Scientist: The target is replication factor A protein 3 from Neocallimastigaceae fungi, and the binder is a 77-residue minibinder.

Target sequence: MEDSVVIPRINSSMFREYRDRIVRVVGQVLSTGNNNTIFLTTSDQGNINVTVNHMRAPYENSRFVEVIGQVTGDDSITETSPALSLGDNFDLESYNKLIQYQRKFTDIF

Starting binder: SSLSESERLELMQKFKLEYLRKRELIRRKIRELEDELDDDDDDDDDRRKRKREIEELREIMSILEKEYASYMENLLQ

Backbone model:
Amino acid sequence: MEDSVVIPRINSSMFREYRDRIVRVVGQVLSTGNNNTIFLTTSDQGNINVTVNHMRAPYENSRFVEVIGQVTGDDSITETSPALSLGDNFDLESYNKLIQYQRKFTDIF
Amino acid sequence: SSLSESERLELMQKFKLEYLRKRELIRRKIRELEDELDDDDDDDDDRRKRKREIEELREIMSILEKEYASYMENLLQ
Repeated sequence: MEDSVVIPRINSSMFREYRDRIVRVVGQVLSTGNNNTIFLTTSDQGNINVTVNHMRAPYENSRFVEVIGQVTGDDSITETSPALSLGDNFDLESYNKLIQYQRKFTDIF
Repeated sequence: SSLSESERLELMQKFKLEYLRKRELIRRKIRELEDELDDDDDDDDDRRKRKREIEELREIMSILEKEYASYMENLLQ
């Protein structure tokens, strides 16, 4: 349960490449509606939709969240774990740089 | 919140271990690059590349520290 499977960090531009894989994605909550769908703006300023399978509270309680789930389309992800709140002041620009660095420093990421 | 105290503590420990492991990997890489800068055989292009990589690795550590702090602040509530 706590073991060594690396869950890759991605942004919206990488969704097609990661189709059907379990990933982590960080975004700012755009809307929380009444349905089981949440919309986020990602670190590369794309829009994605999240199918929520767990509690909605993380999306309602903070501006930024991390979603862990399976990529189901070019802009869609379905939760496989509860989302995590990242508070109201998360630095998306720096997080986007981290994703870009992953391509250069593969022995670390 | 829907997480039990036990579940929150497990997540906090997981994030701490992941962060510390990644920080140590990056620190080792920086030390390797710094040792290579002390080598008399390097040309100027190789030295500039290594210095830039050290700066990038320090930026990566700063970003990972911010991410870790965000997880902890929100789990401690």

What is the site like?

Colleague: The target offers a largely hydrophobic surface around Leu98, Tyr101, Phe105, Ile108 and Phe109, plus strand residues Leu84 and Leu86. Charged residues, including Arg9, Arg24, Glu66 and Lys97, lie alongside. Every structure and binding effect here is computed, with nothing measured.

Scientist: What does S2F/K22L do?

Colleague: It is predicted to bind more tightly and becomes the incumbent. Phe2, in a binder loop, rests against target Met55 and Ala57, where serine only grazed Met55. In the first helix, Leu22 trades lysine's backbone hydrogen bond and packing at target Ile108 for contact with Phe109. Either hydrophobic substitution could help, and binder Glu18 and Glu67 also gain salt bridges to target Arg24.

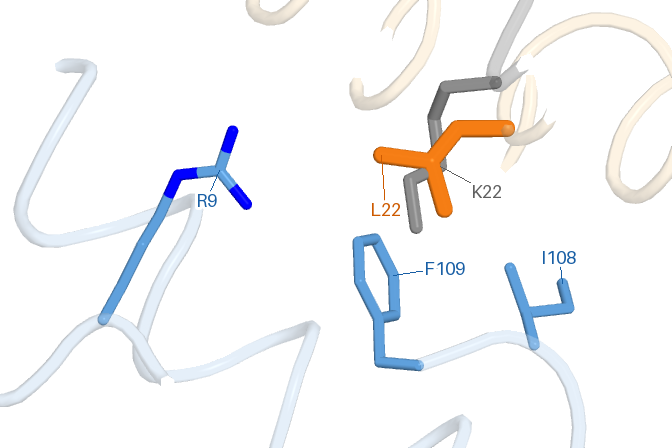
K22L beside target Arg9, Ile108 and Phe109, with the old side chain gray, the new one orange and the target blue. These views use one predicted model apiece and draw its polar contacts as dashes; the discussion ignores those that don't recur across predictions.

Scientist: And F2K/L22F/L57I/N74V?

Colleague: Predicted binding is weaker. Lys2 loses phenylalanine's contacts, and Val74 cannot make asparagine's hydrogen bonds to the backbone of target Leu86 and Gly87. Phe22 and Ile57 keep their aromatic partners, so the losses seem likelier causes.

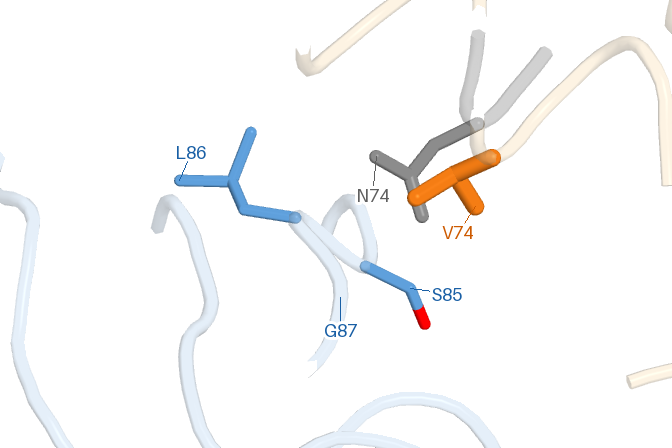
N74V beside target Ser85, Leu86 and Gly87.

Scientist: What about L25V/E67V/S70Y/N74Y?

Colleague: This mutant is expected to reduce affinity. Val67, in the second helix, touches target Ser94 and Tyr95 but gives up salt bridges to Arg9 and Arg24. Tyr74 loses the backbone hydrogen bonds. New contacts from Val25 to target Ile108 and Tyr70 to Asn89 apparently cannot compensate.

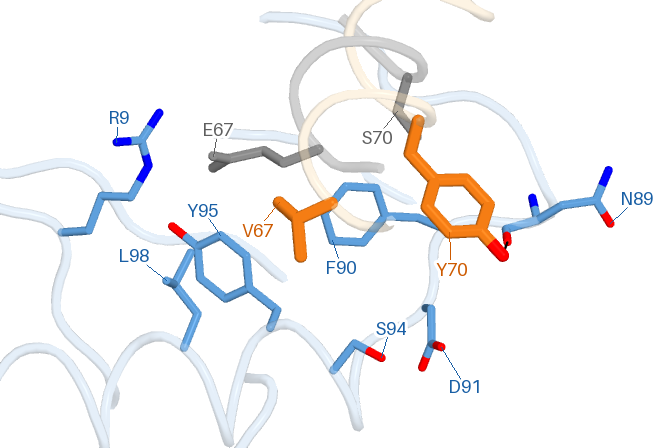
E67V/S70Y near target Arg9, Phe90, Ser94 and Tyr95.

Scientist: How does L11V/E18Q/E53A/Y71L fare?

Colleague: It is predicted to bind far more weakly, with no reliable placement. Leu11 and Glu53 had little contact to lose. Glu18, however, paired with target Arg24, while Tyr71 hydrogen-bonded to Arg24 and Glu66. Removing that charge and hydroxyl may undo the polar network.

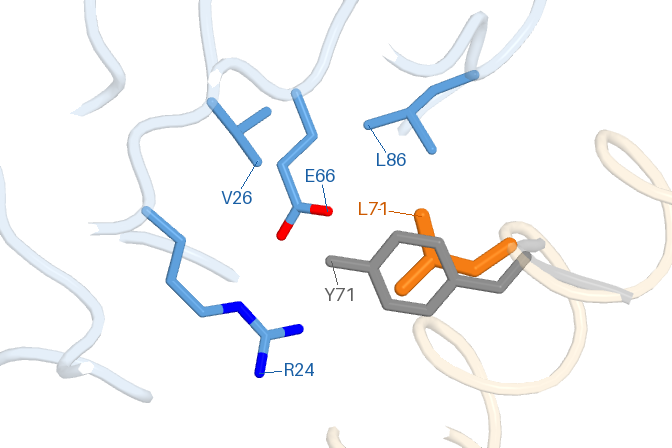
Y71L laid onto the earlier pose, with target Arg24, Glu66 and Leu86.

Scientist: Take F15K/R21K/L25I/E59D.

Colleague: Predicted binding is essentially unchanged, so the incumbent stays. Lys15 exchanges contact with target Leu84 for a salt bridge to Glu66, though near the like-charged Arg24. Asp59 preserves glutamate's interactions with target Lys97 and Tyr101. Ile25 leans on target Ile108, and Lys21 makes no lasting contact.

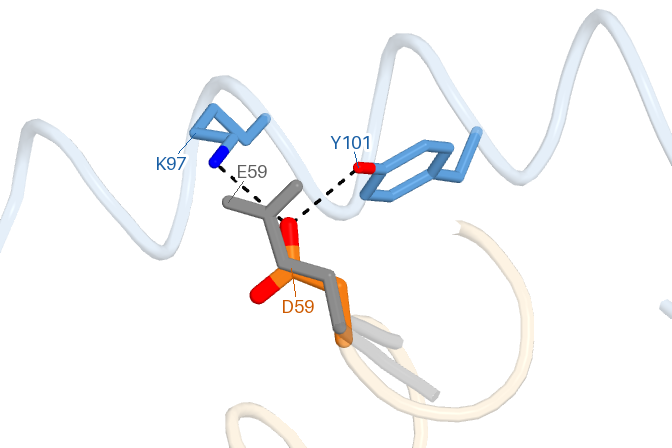
E59D with target Lys97 and Tyr101.

Scientist: What happens with E18Q/E56V/E59T/Y71Q?

Colleague: It is predicted to destabilize the complex severely, and its position is uncertain. It removes the acids that paired with target Arg24, Lys104 and Lys97, along with the ring against Leu86. Any of these could matter.

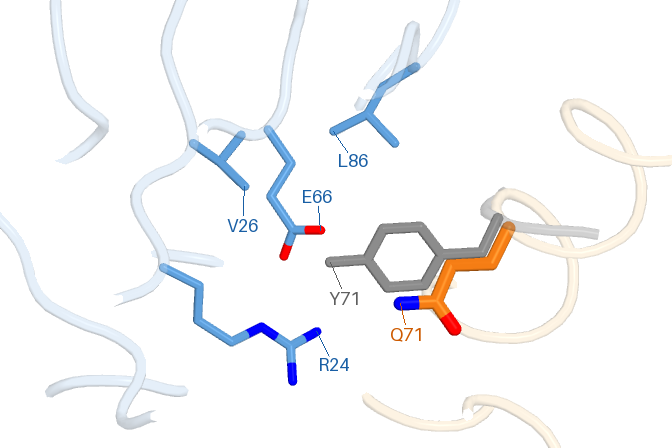
Y71Q laid onto the earlier pose, with target Arg24, Glu66 and Leu86.

Scientist: And E18Q/I63Y?

Colleague: Predicted binding is much weaker, with no dependable pose. Ile63 sat against target Ser94 and Leu98, where tyrosine may be too bulky, but the lost charge at binder position 18 could also explain it.

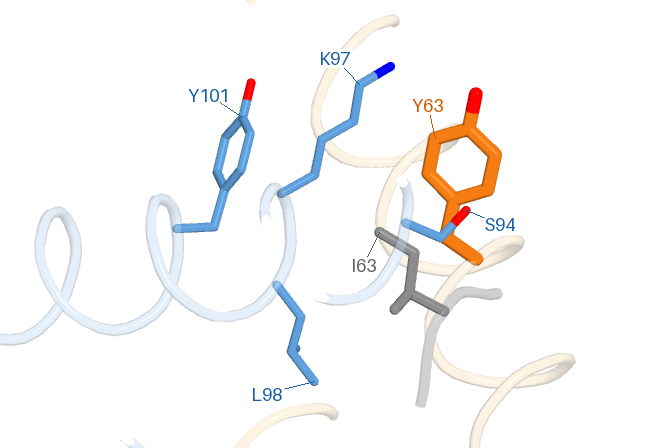
I63Y among target Ser94, Lys97, Leu98 and Tyr101.

Scientist: What of I26S/E53Q?

Colleague: Expected affinity hardly moves. Ser26 gives up most of isoleucine's contact with target Ile108, while Gln53 settles closer to Phe105. The effects may be small, or may cancel.

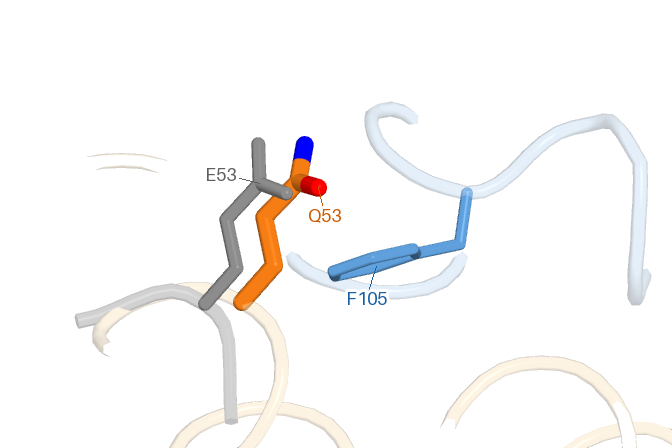
E53Q beside target Phe105.

Scientist: How about F2I/I26F/E67I/Y71L?

Colleague: This is predicted to impair binding greatly. Ile67 finds hydrophobic partners but loses the salt bridges to target Arg9 and Arg24. Leu71 retains target Leu86 without tyrosine's hydrogen bonds. Ile2 loses target Ala57, while Phe26 gains Phe109. Added packing seems a poor substitute for the polar network.

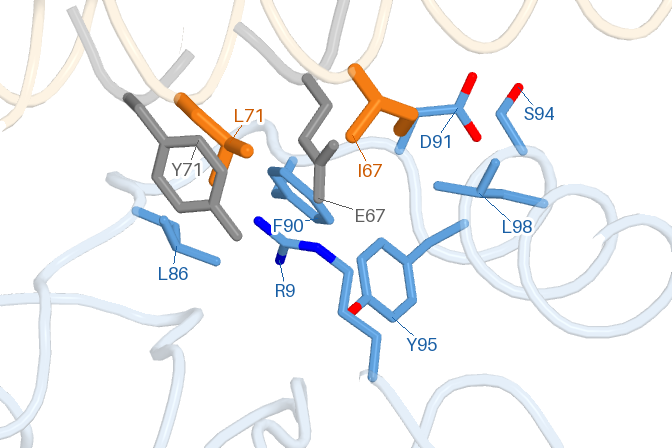
E67I/Y71L near target Arg9, Leu86, Phe90 and Tyr95.

Scientist: What does K14E/I63P give?

Colleague: Much weaker predicted binding, and no trustworthy arrangement. Lys14 had no regular partner, so I suspect Pro63, which could distort the helix where it meets target Ser94 and Leu98.

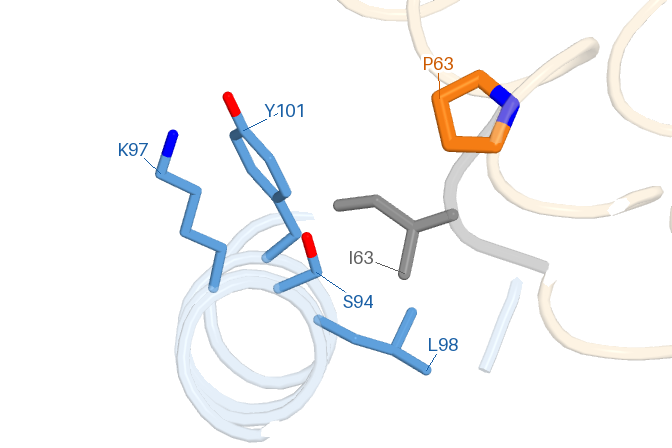
I63P laid onto the earlier pose, with target Ser94 and Leu98.

Scientist: And E18Q/R21K?

Colleague: It is expected to reduce affinity sharply. Gln18 keeps a hydrogen bond to target Arg24 in place of the salt bridge, and Lys21 only brushes the target, as arginine did. R21K appeared in a neutral mutant, which points toward the lost charge at position 18.

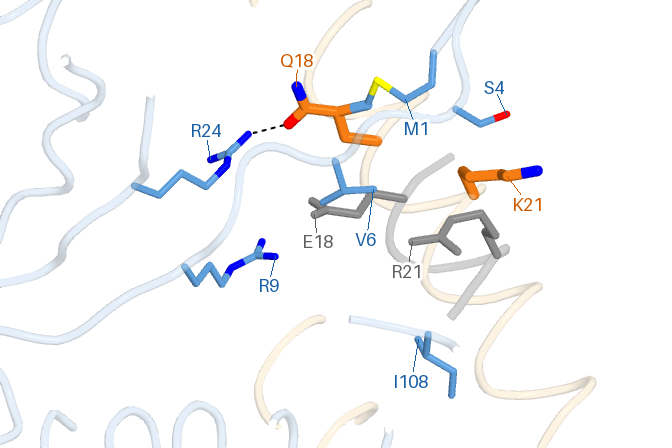
E18Q/R21K near target Ser4, Arg9 and Arg24.

Scientist: What about L11I/L25F/I26L/L57F?

Colleague: The mutant is predicted to bind far more weakly. The binder shifts: Leu26 and Phe57 lose the contacts their predecessors made with target Ile108 and Phe105, and Lys29 parts from Asp107. Ile11 and Phe25 add little. The new shapes may fit this patch poorly.

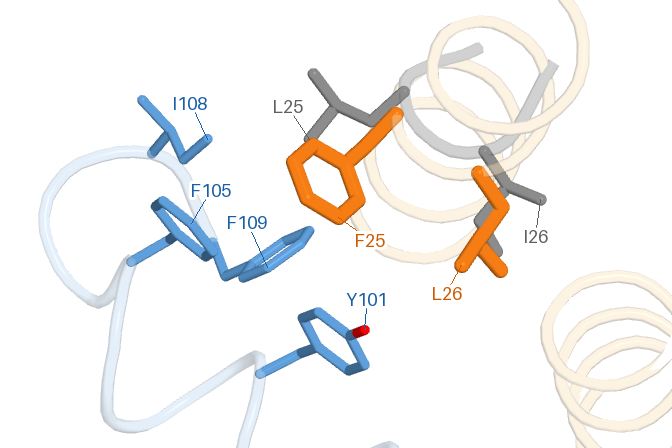
L25F/I26L near target Phe105 and Ile108, with the old binder laid onto the new pose.

Scientist: Consider F2M/L3F/K14L/E53F.

Colleague: Predicted binding is far weaker. Met2 slides from target Met55 toward Pro58, Phe3 reaches Pro82 and Leu84, and Leu14 stays unengaged. Phe53 meets target Phe105, but binder Leu57 loses it and Lys29 loses its partners. The contacts don't clearly explain so large a drop.

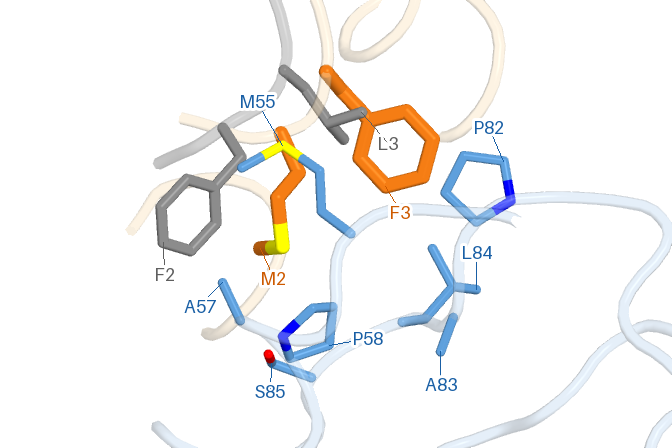
F2M/L3F near target Met55, Pro58, Pro82 and Leu84.

Scientist: And K29V/L57H/L64W/K66W?

Colleague: It is predicted to destabilize the complex greatly, leaving no credible pose. The lysines paired with target Asp107 and Asp91, and the leucines met Phase-matched hydrophobic partners in Phe105 and Leu98. Lost charges and crowding by tryptophan are both plausible causes.

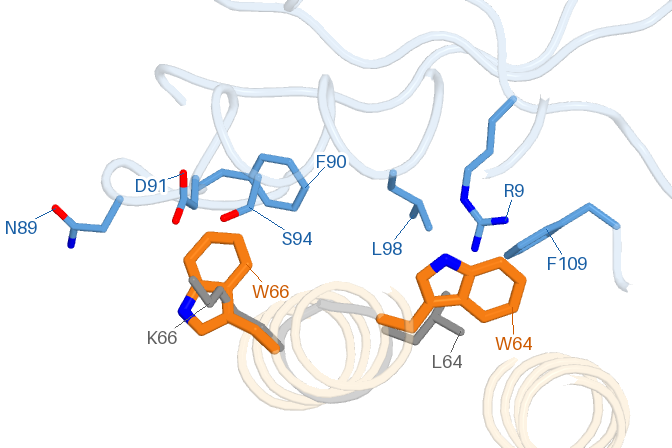
L64W/K66W laid onto the earlier pose, with target Asp91, Ser94 and Leu98.

Scientist: How does E32R/E59D/I60V/N74E fare?

Colleague: It is predicted to improve binding and becomes the incumbent. Asp59 and Val60 keep their contacts around target Tyr101 with smaller side chains. Arg32 brings a complementary charge near target Asp107, though contact is faint. Binder Lys29 gains packing, and Glu18 adds a salt bridge to target Arg9. Glu74 loses asparagine's backbone hydrogen bonds, so those appear dispensable. No substitution can be credited alone.

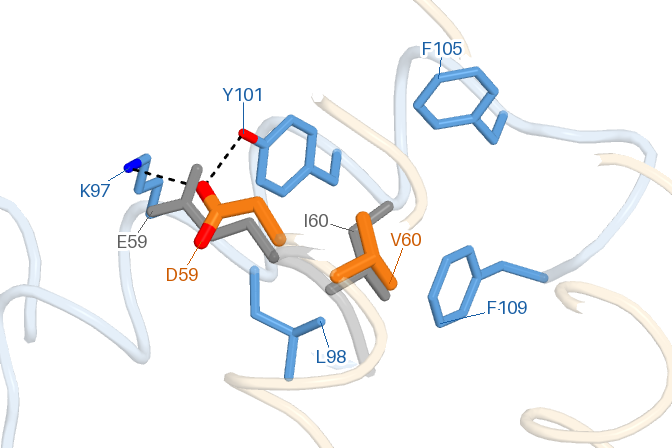
I60V/E59D near target Lys97, Tyr101, Phe105 and Phe109.

Scientist: What about L22I/L57V/I63F/Y71E?

Colleague: Predicted binding is much weaker, with no convincing placement. Glu71 would put an acid beside target Glu66, and Phe63 may crowd isoleucine's spot by Leu98 and Tyr101. Ile22 and Val57 also reshape side chains that met target Phe109 and Phe105.

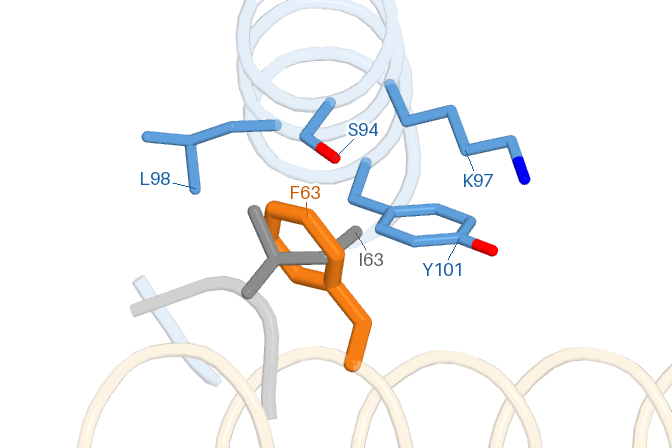
I63F among target Ser94, Lys97, Leu98 and Tyr101.

Scientist: And L25K/S62R?

Colleague: It is predicted to bind about as tightly, so the incumbent stays. Lys25 keeps contact with target Ile108 and adds a hydrogen bond to its backbone. Arg62, replacing an unengaged serine, approaches the like-charged target Lys97, perhaps offsetting that.

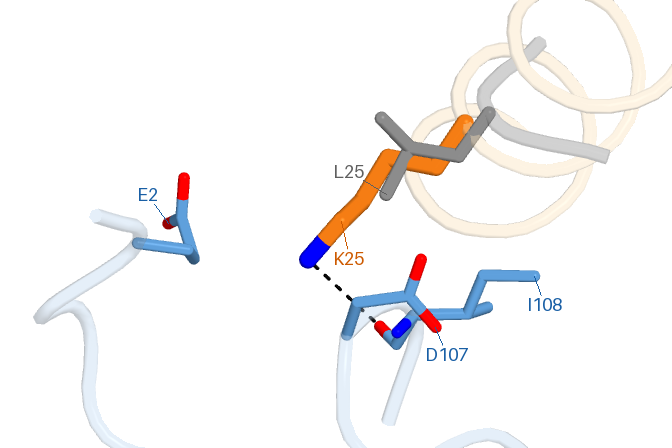
L25K beside target Glu2, Asp107 and Ile108.

Scientist: Which design is best overall?

Colleague: The one carrying S2F/K22L/E32R/E59D/I60V/N74E. It has a confidently modelled interface and is predicted to bind more tightly than the start.

Final binder: SFLSESERLELMQKFKLEYLRLRELIRRKIRRLEDELDDDDDDDDDRRKRKREIEELRDVMSILEKEYASYMEELLQ

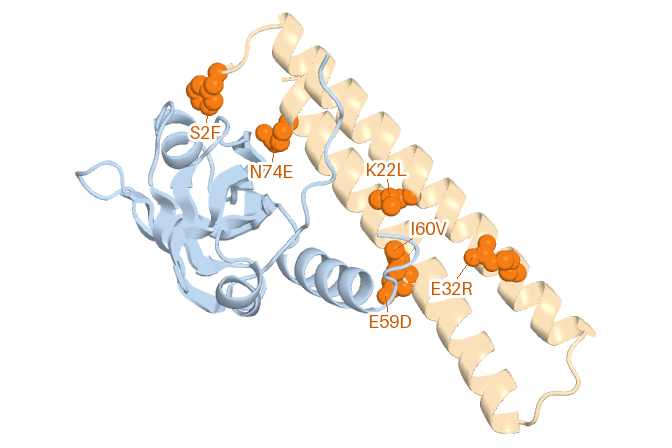
The final complex, with the target pale blue, the binder pale orange and the substituted side chains as orange spheres.

Scientist: So what does this target want?

Colleague: The predictions favor aliphatic residues at binder positions 22, 57, 60, 63 and 64 against the target surface from Leu98 to Phe109, with Phe2 reaching Met55. They favor acidic Glu18 and Glu67 facing target Arg9 and Arg24, and Tyr71 hydrogen-bonding to Arg24 and Glu66. Around these, the best design keeps acids at 56 and 59 and lysines at 29 and 66, each facing an opposite charge.

They disfavor neutralizing Glu18 or Glu67, replacing Tyr71, and putting aromatics or proline at 63, while positions 25 and 74 seem more tolerant. Since substitutions always came in groups, these preferences remain inferences.